A binder for an exposed stretch of β-strands has to satisfy several kinds of chemistry at once. On this bacterial MoaD/ThiS family protein, hydrophobic side chains lie among positively charged arginines, and glycine-rich loops expose backbone groups that need hydrogen-bond partners. The binder here is a nanobody, numbered sequentially along its chain. All structures and outcomes below are computed, and none comes from a binding experiment.

Target sequence: MNQSETITITYLNRNGGGFAERVDLVQGTTIGQFLNQRDISVEHFTIRIVRGSQGGFTPSSDEPLQEGDRLSCVPLKIEGAIQA

Starting nanobody: QVQLVESGGGSVQAGGSLRLSCAASGSTLSTYVVGWFRQAPGKEREGVAALFPLEGFTYYADSVKGRFTVSLDNAKNTVYLQMNSLKPEDTALYYCAAVEDLFGPFLKPSNYDYWGQGTQVTVSA

The predicted pose of the binder on its target:
Amino acid sequence: MNQSETITITYLNRNGGGFAERVDLVQGTTIGQFLNQRDISVEHFTIRIVRGSQGGFTPSSDEPLQEGDRLSCVPLKIEGAIQA
Amino acid sequence: QVQLVESGGGSVQAGGSLRLSCAASGSTLSTYVVGWFRQAPGKEREGVAALFPLEGFTYYADSVKGRFTVSLDNAKNTVYLQMNSLKPEDTALYYCAAVEDLFGPFLKPSNYDYWGQGTQVTVSA
């Protein structure tokens, strides 16, 4: 367990050649803050979080990220079917 | 432990279409990252596509982007690879693979734990 002041998430980076990246963040970092740190605009994307075994959801930008979150930026128009 | 069985391979002329199936048993595929891979004679196994069911997105190798589509049928616990506009260079043994936690490259074969036996696709000129 790292210090209680940090969390670790997985960022699914589709633009960097398809890479699942581990990212350490200050505890309490919101989704909006993470996006700003990475210079990611949401105008062309929706944000998906997978937390635990639950299906993905789209949180508000004020939502704090949590330890173990899997975060992806999914284009508003997705090529190919994902779910039937 | 998940078991994977591919089917739907065959021979087709260039420009044709095929749909491959990857039926899973033992576990629900929707909680896995699912990949499609292929290996042509004399070449290394290469990644074709990855599906992230929980996140709701797909990722494709540049060589197949726009021609191949991955989908999941949760009720049948089956992933499909729709292959359109097929070319002779698509000729290969096609595999589906699955992993619970993916770190690193999406299309790297060594990142996937469970594999099917493969189904042959042959595209003639």

The nanobody initially engages through two loops. CDR2 lies against target Leu12, Arg14, Val50 and Arg70, while CDR3 follows the target from Gly18 to Arg22. Each variant is compared with the parent, the best design up to that point. Mutations are always in the binder.

Phe103Glu, in CDR3, improves predicted binding. The phenylalanine rests against target Thr10 and Arg22; the glutamate gives up Thr10 but adds a salt bridge to Arg22. Binder Asp101 and the backbone of Leu102 now engage that arginine too. Removing the bulky ring may help as much as adding the charge. This variant becomes the parent.

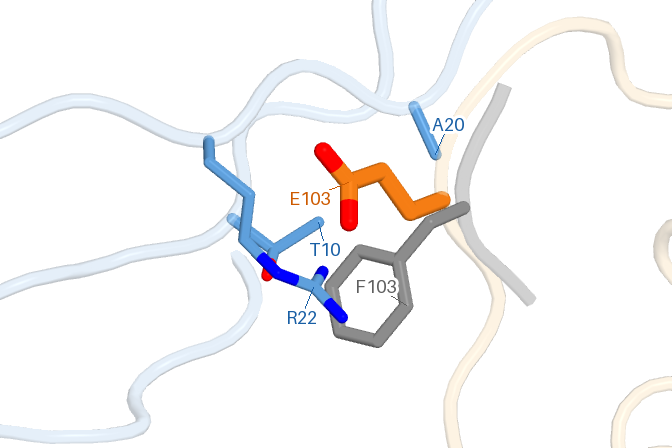
Phe103Glu near target Thr10, Ala20 and Arg22, with the old side chain gray, the new one orange and target residues blue. In every panel, a dashed line is a polar contact in that particular model; only those that persist from model to model count as bonds in the text.

Ser30Arg, in CDR1, leaves predicted binding essentially unchanged. The serine has no lasting contact, whereas arginine reaches the backbone of target Ser53. A hydrogen bond at the rim may barely repay the cost of ordering a long side chain. The parent stays.

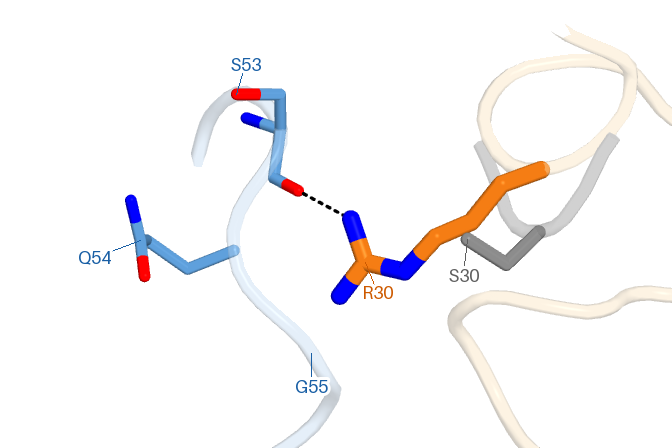
Ser30Arg beside target Ser53, Gln54 and Gly55.

The CDR3 variant Glu100Asp/Leu102Ile ranks better. Either acid at 100 only grazes target Arg70, and Ile102 keeps the backbone hydrogen bond to target Arg22 while losing leucine's contact with Ala20. These contacts do not explain the gain, and neither mutation can be credited alone. Both are carried forward.

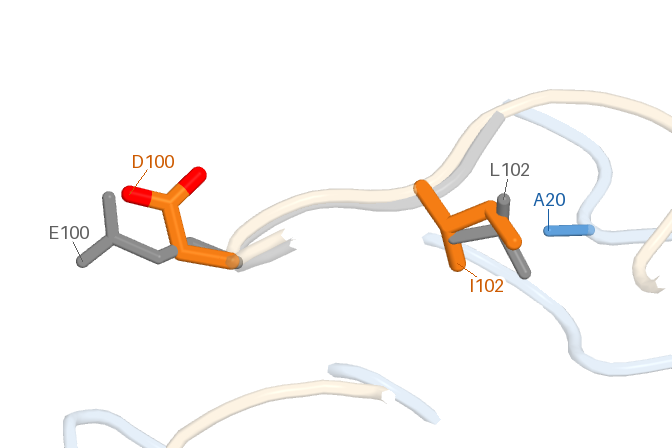
Leu102Ile and Glu100Asp with target Ala20.

With Asp101Ser, the modelled interaction gets weaker. Serine cannot replace the aspartate's salt bridge to target Arg22, and the neighboring Ile102 loses its backbone hydrogen bond to the same residue. The acid probably helps hold this part of CDR3 in place, so Asp101 is retained.

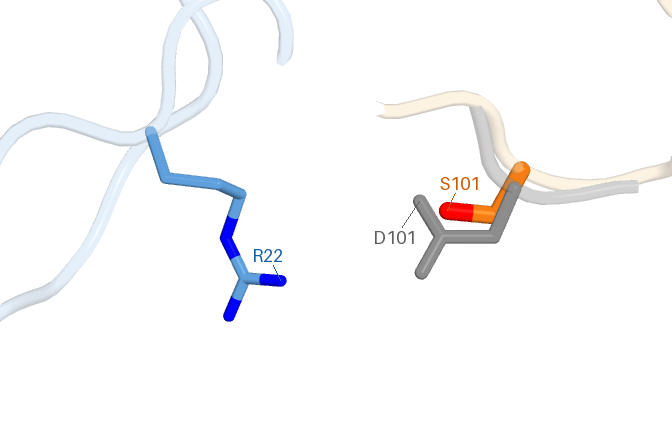
Asp101Ser with target Arg22.

Glu55Tyr/Asp100Tyr is a far poorer predicted binder. In CDR2, Tyr55 still touches target Leu12 and Val50, but offers Arg70 a neutral hydrogen bond in place of a salt bridge. Tyr100 remains marginal, and the backbone bonds from binder Leu54 to target Gly56 and from Ile102 to target Arg22 disappear. Lost charge and added bulk could both contribute.

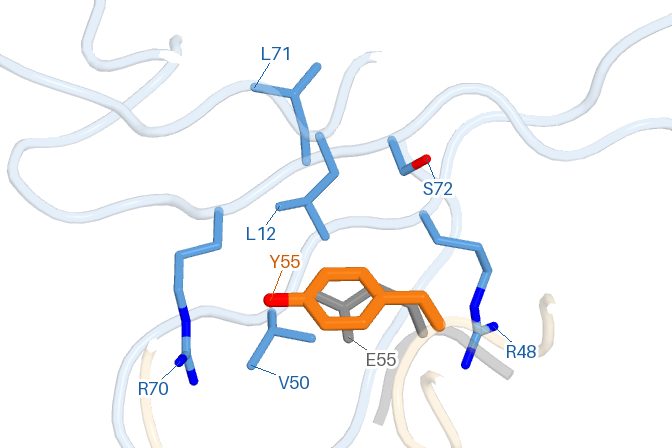
Glu55Tyr among target Leu12, Arg48, Val50, Arg70, Leu71 and Ser72.

Predicted binding is reduced by Pro105Glu/Phe106Leu, in CDR3. Glutamate touches target Phe19 as proline does. Leu106 preserves the backbone hydrogen bond to target Gly18, but no longer reaches Leu12 or Arg14. The smaller side chain may cover too little surface, although losing proline's rigidity could also matter.

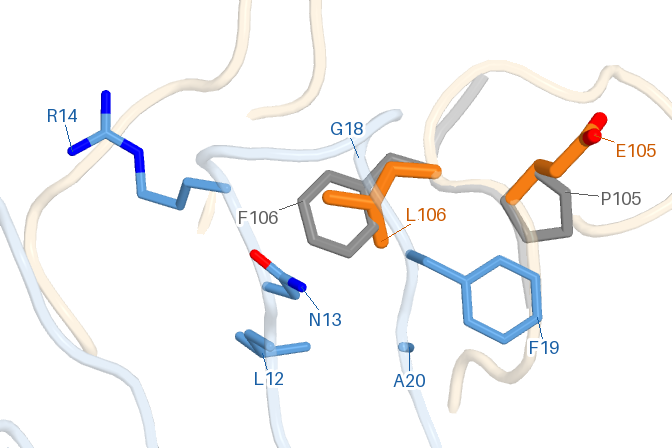
Phe106Leu and Pro105Glu with target Leu12, Asn13, Arg14, Gly18, Phe19 and Ala20.

Glu55Leu/Phe106Leu ranks worse. Leu55 spreads its contacts to target Arg48, Ile49 and Leu71 and makes a backbone hydrogen bond to Ser72, but the Arg70 salt bridge is gone, as is the bond from binder Leu54 to target Gly56. Leu106 loses target Leu12, Arg14 and Ala20. Wider contact at 55 does not offset the pair's combined losses, and the parent stands.

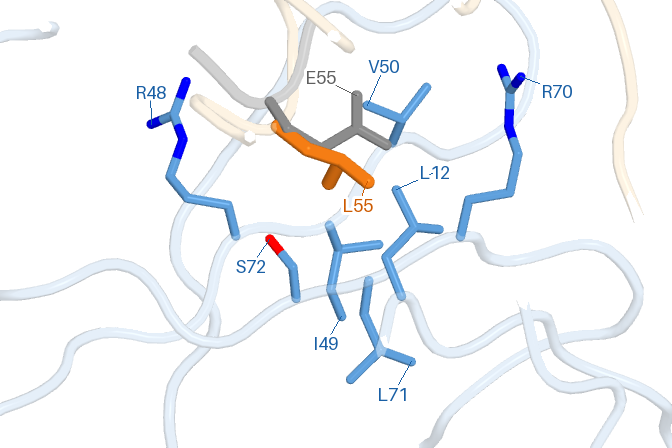
Glu55Leu among target Leu12, Arg48, Ile49, Val50, Arg70, Leu71 and Ser72.

Glu55Asp makes the nanobody more likely to bind, by the model. The shorter acid keeps the Arg70 salt bridge and the Val50 contact while letting go of target Leu12. Around it, binder Phe52 gains contact with target Arg70, Leu54 with Gly55, and Phe57 with Ser72, though CDR3 sheds some contact. One methylene fewer seems to let CDR2 settle closer. This is the new parent.

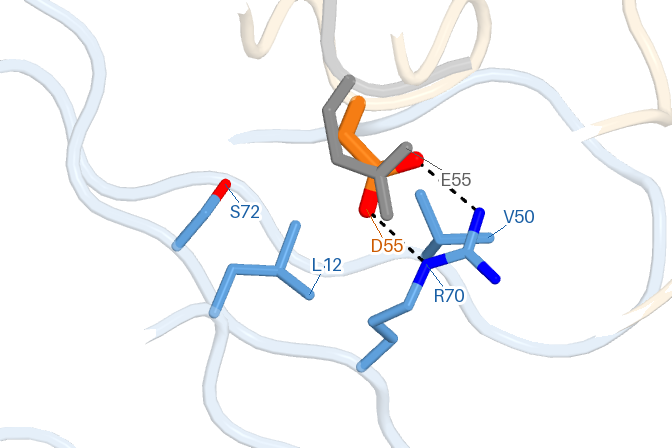
Glu55Asp with target Leu12, Val50, Arg70 and Ser72.

Asp55Val/Gly104Trp ranks far worse. The model finds no reliable placement for it, so new contacts cannot be read. Valine removes the charge facing target Arg70, while tryptophan adds bulk where the glycine's backbone bonds to target Ala20. Either could be responsible.

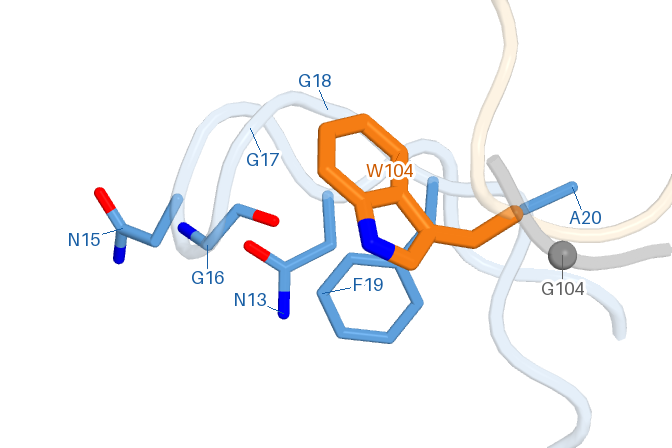
Gly104Trp, laid onto the parent's pose, near target Asn13, Asn15, Gly16, Gly17, Gly18, Phe19 and Ala20.

For Thr58Ser, in CDR2, predicted binding is reduced. The threonine's backbone hydrogen bond to target Arg14 fades to a glancing contact, and binder Tyr59 also loses touch with that arginine. Since the bond involves the main chain, threonine's branched side chain probably acts indirectly, by steadying the local conformation.

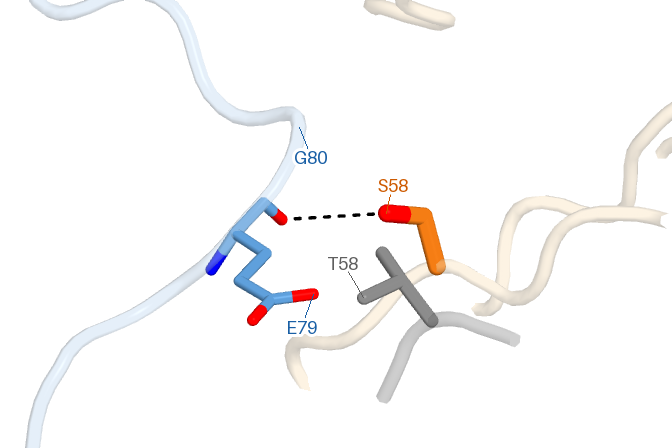
Thr58Ser near target Glu79 and Gly80.

The modelled interaction weakens with Phe57Leu, also in CDR2. Leucine still meets target Leu12 and Arg14 but falls short of Ser72, and binder Thr58 loses its bond to Arg14. A flat ring appears to span this patch better than a branched aliphatic group.

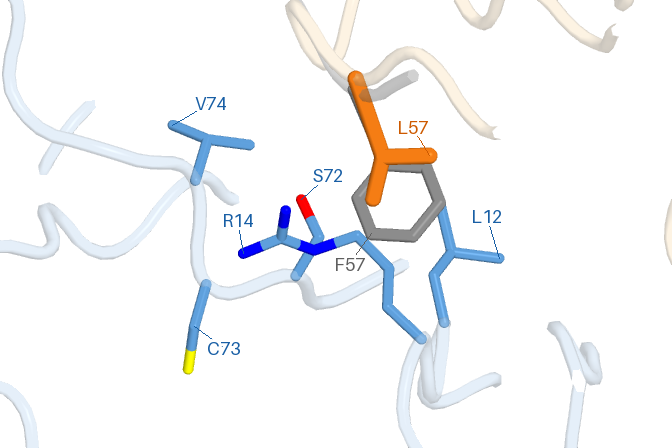
Phe57Leu with target Leu12, Arg14, Ser72, Cys73 and Val74.

Phe106Leu on its own gives a much poorer predicted binder. The backbone bond to target Gly18 survives, along with contacts to Phe19 and Ala20, but Leu12 is again out of reach. This suggests that the ring is valuable for bridging to Leu12. It may also account for the losses in the earlier pairs containing Leu106, although those had a different parent.

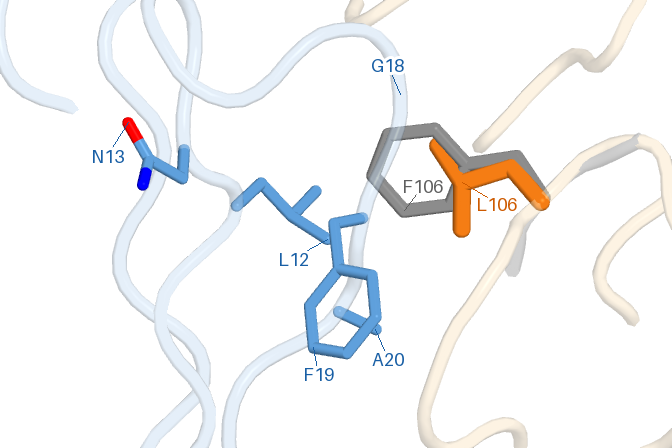
Phe106Leu with target Leu12, Asn13, Gly18, Phe19 and Ala20.

Thr58Leu/Tyr59Ser, in CDR2, is far less likely to bind, by the model. Leu58 trades the Arg14 backbone bond for contact with target Gly80. Ser59 still hydrogen-bonds to target Gly17, but lacks tyrosine's bond to Gly18 and its broad contact with Arg14 and both glycines. New contacts along the target's C-terminal tail do not compensate, and the blame cannot be divided between the mutations.

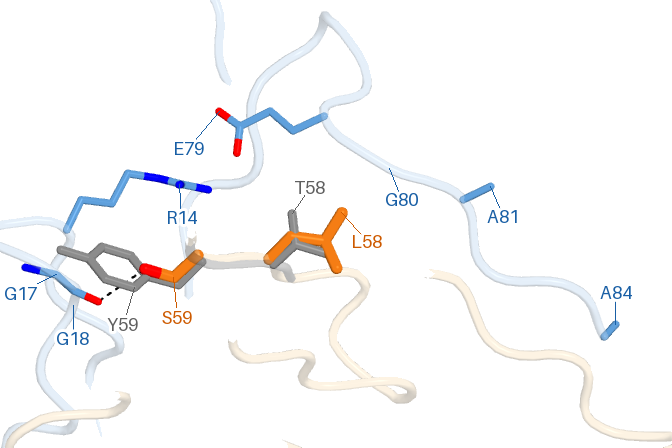
Tyr59Ser and Thr58Leu with target Arg14, Gly17, Gly18, Glu79, Gly80, Ala81 and Ala84.

Asp55Arg sharply reduces predicted binding. No dependable complex emerges. The aspartate pairs with target Arg70 and touches Val50, so a long, positive replacement would be expected to bring both repulsion and crowding.

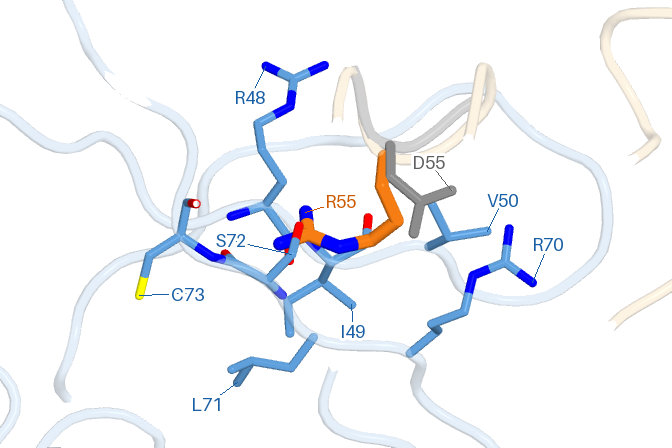
Asp55Arg, laid onto the parent's pose, near target Arg48, Ile49, Val50, Arg70, Leu71, Ser72 and Cys73.

Gly104Leu ranks far below the parent. As with the tryptophan-containing variant, the model cannot settle on a binding arrangement. Glycine probably allows the close approach, or the backbone angles, needed to hydrogen-bond with target Ala20, and a large side chain would obstruct either.

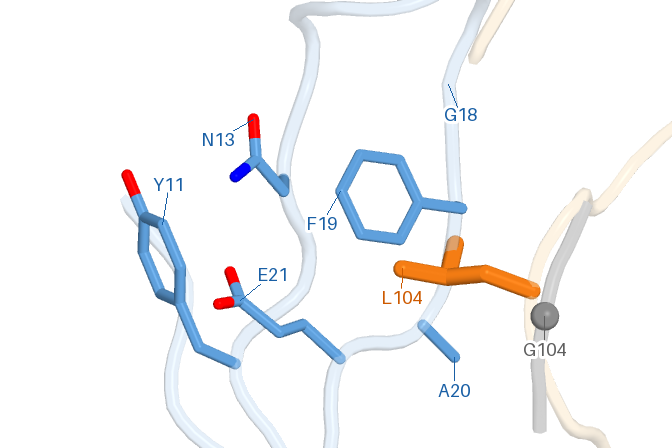
Gly104Leu, laid onto the parent's pose, near target Tyr11, Asn13, Gly18, Phe19, Ala20 and Glu21.

With Phe52Gly, in CDR2, the modelled interaction becomes much weaker. The ring's contacts with target Leu12 and Arg70 vanish, and the nanobody shifts. Binder Thr31 and Pro53 find new contacts, but Asp55 loses its salt bridge and Leu54 its bond to target Gly56. The phenylalanine apparently positions the loop as well as covering surface.

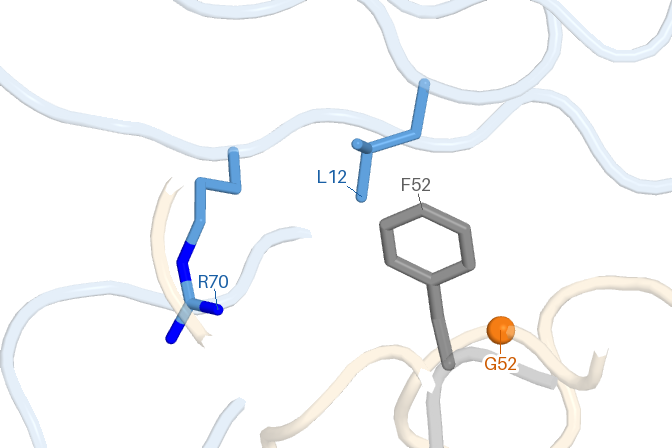
Phe52Gly with target Leu12 and Arg70.

Tyr59Lys is much less likely to bind, by the model. Its position on the target is too uncertain to interpret. Lysine lacks the flat ring and hydroxyl that suit the target's Gly17–Gly18 backbone, and would bring positive charge near Arg14, either of which might explain the result.

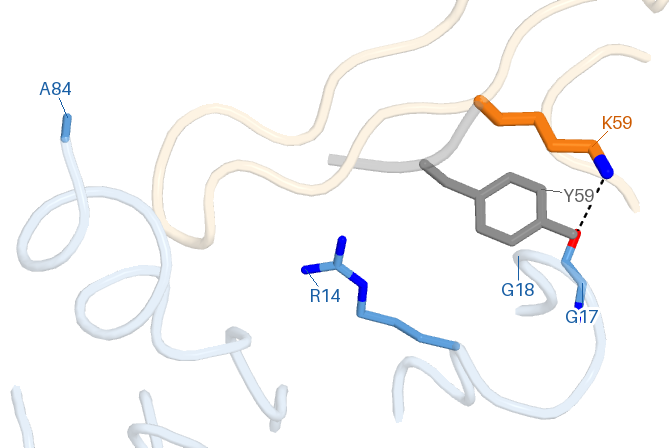
Tyr59Lys, laid onto the parent's pose, near target Arg14, Gly17, Gly18 and Ala84.

Glu103Val ranks about level with the parent. Valine touches target Arg22 without a salt bridge, while binder Asp101 gains one with target Arg70. The charge at 103 is thus dispensable here, perhaps because the new pairing compensates, or because the earlier gain came mainly from removing phenylalanine. Glu103 is kept.

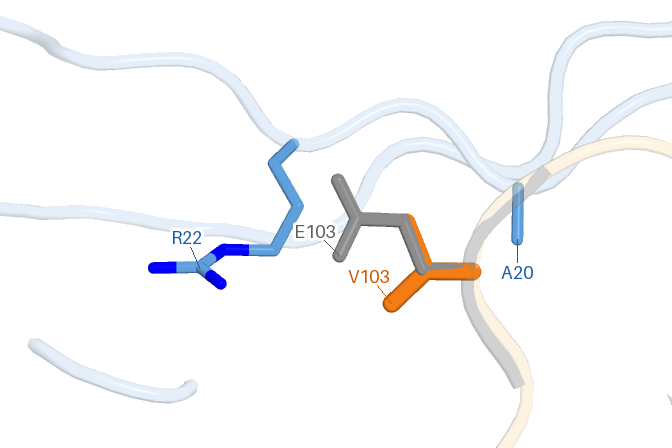
Glu103Val with target Ala20 and Arg22.

Predicted binding is greatly reduced by Phe106Asp. The model offers no trustworthy complex. A small, charged group replaces the ring that covers target Leu12, Phe19 and Ala20, and burying a carboxylate on this nonpolar patch would probably be costly.

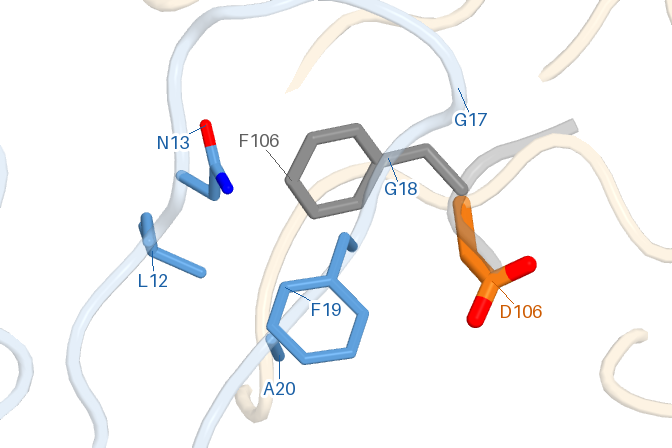
Phe106Asp, laid onto the parent's pose, near target Leu12, Asn13, Gly17, Gly18, Phe19 and Ala20.

The best design overall is Glu55Asp/Glu100Asp/Leu102Ile/Phe103Glu. It ranks far better than the starting nanobody, and its interface is predicted with confidence.

Final nanobody: QVQLVESGGGSVQAGGSLRLSCAASGSTLSTYVVGWFRQAPGKEREGVAALFPLDGFTYYADSVKGRFTVSLDNAKNTVYLQMNSLKPEDTALYYCAAVDDIEGPFLKPSNYDYWGQGTQVTVSA

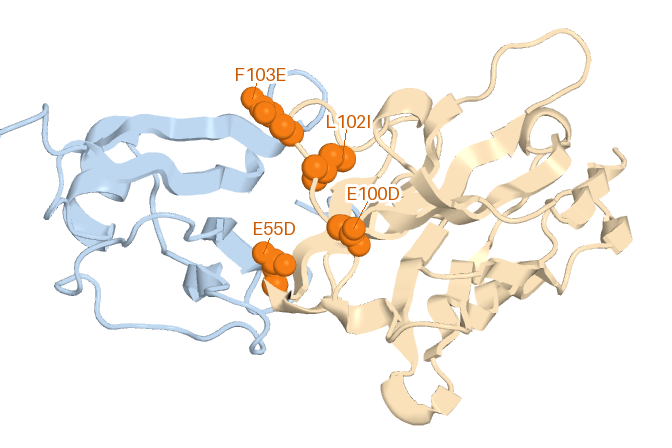
The final complex, with the target pale blue, the binder pale orange and side chains that differ from the start as orange spheres.

For this target, the predictions favor aromatic cover around Leu12, supplied by binder Phe52, Phe57 and Phe106, together with Tyr59 against the target's Gly17–Gly18 backbone. They favor an acid facing target Arg70, with aspartate preferred to glutamate at binder position 55, and aspartate over serine at 101, near target Arg22. Position 103 accepts either glutamate or valine. Main-chain hydrogen bonds complete the interface, from binder Leu54, Thr58, Gly104 and Phe106 to target Gly56, Arg14, Ala20 and Gly18 respectively, and the model prefers to keep threonine at 58 and glycine at 104.

The changes it disfavors are shrinking the central aromatic residues, placing positive charge at 55 or 59, putting an acid at 106 and adding bulk at 104. Extra contacts at the rim bring little predicted benefit and do not make up for disturbing this core.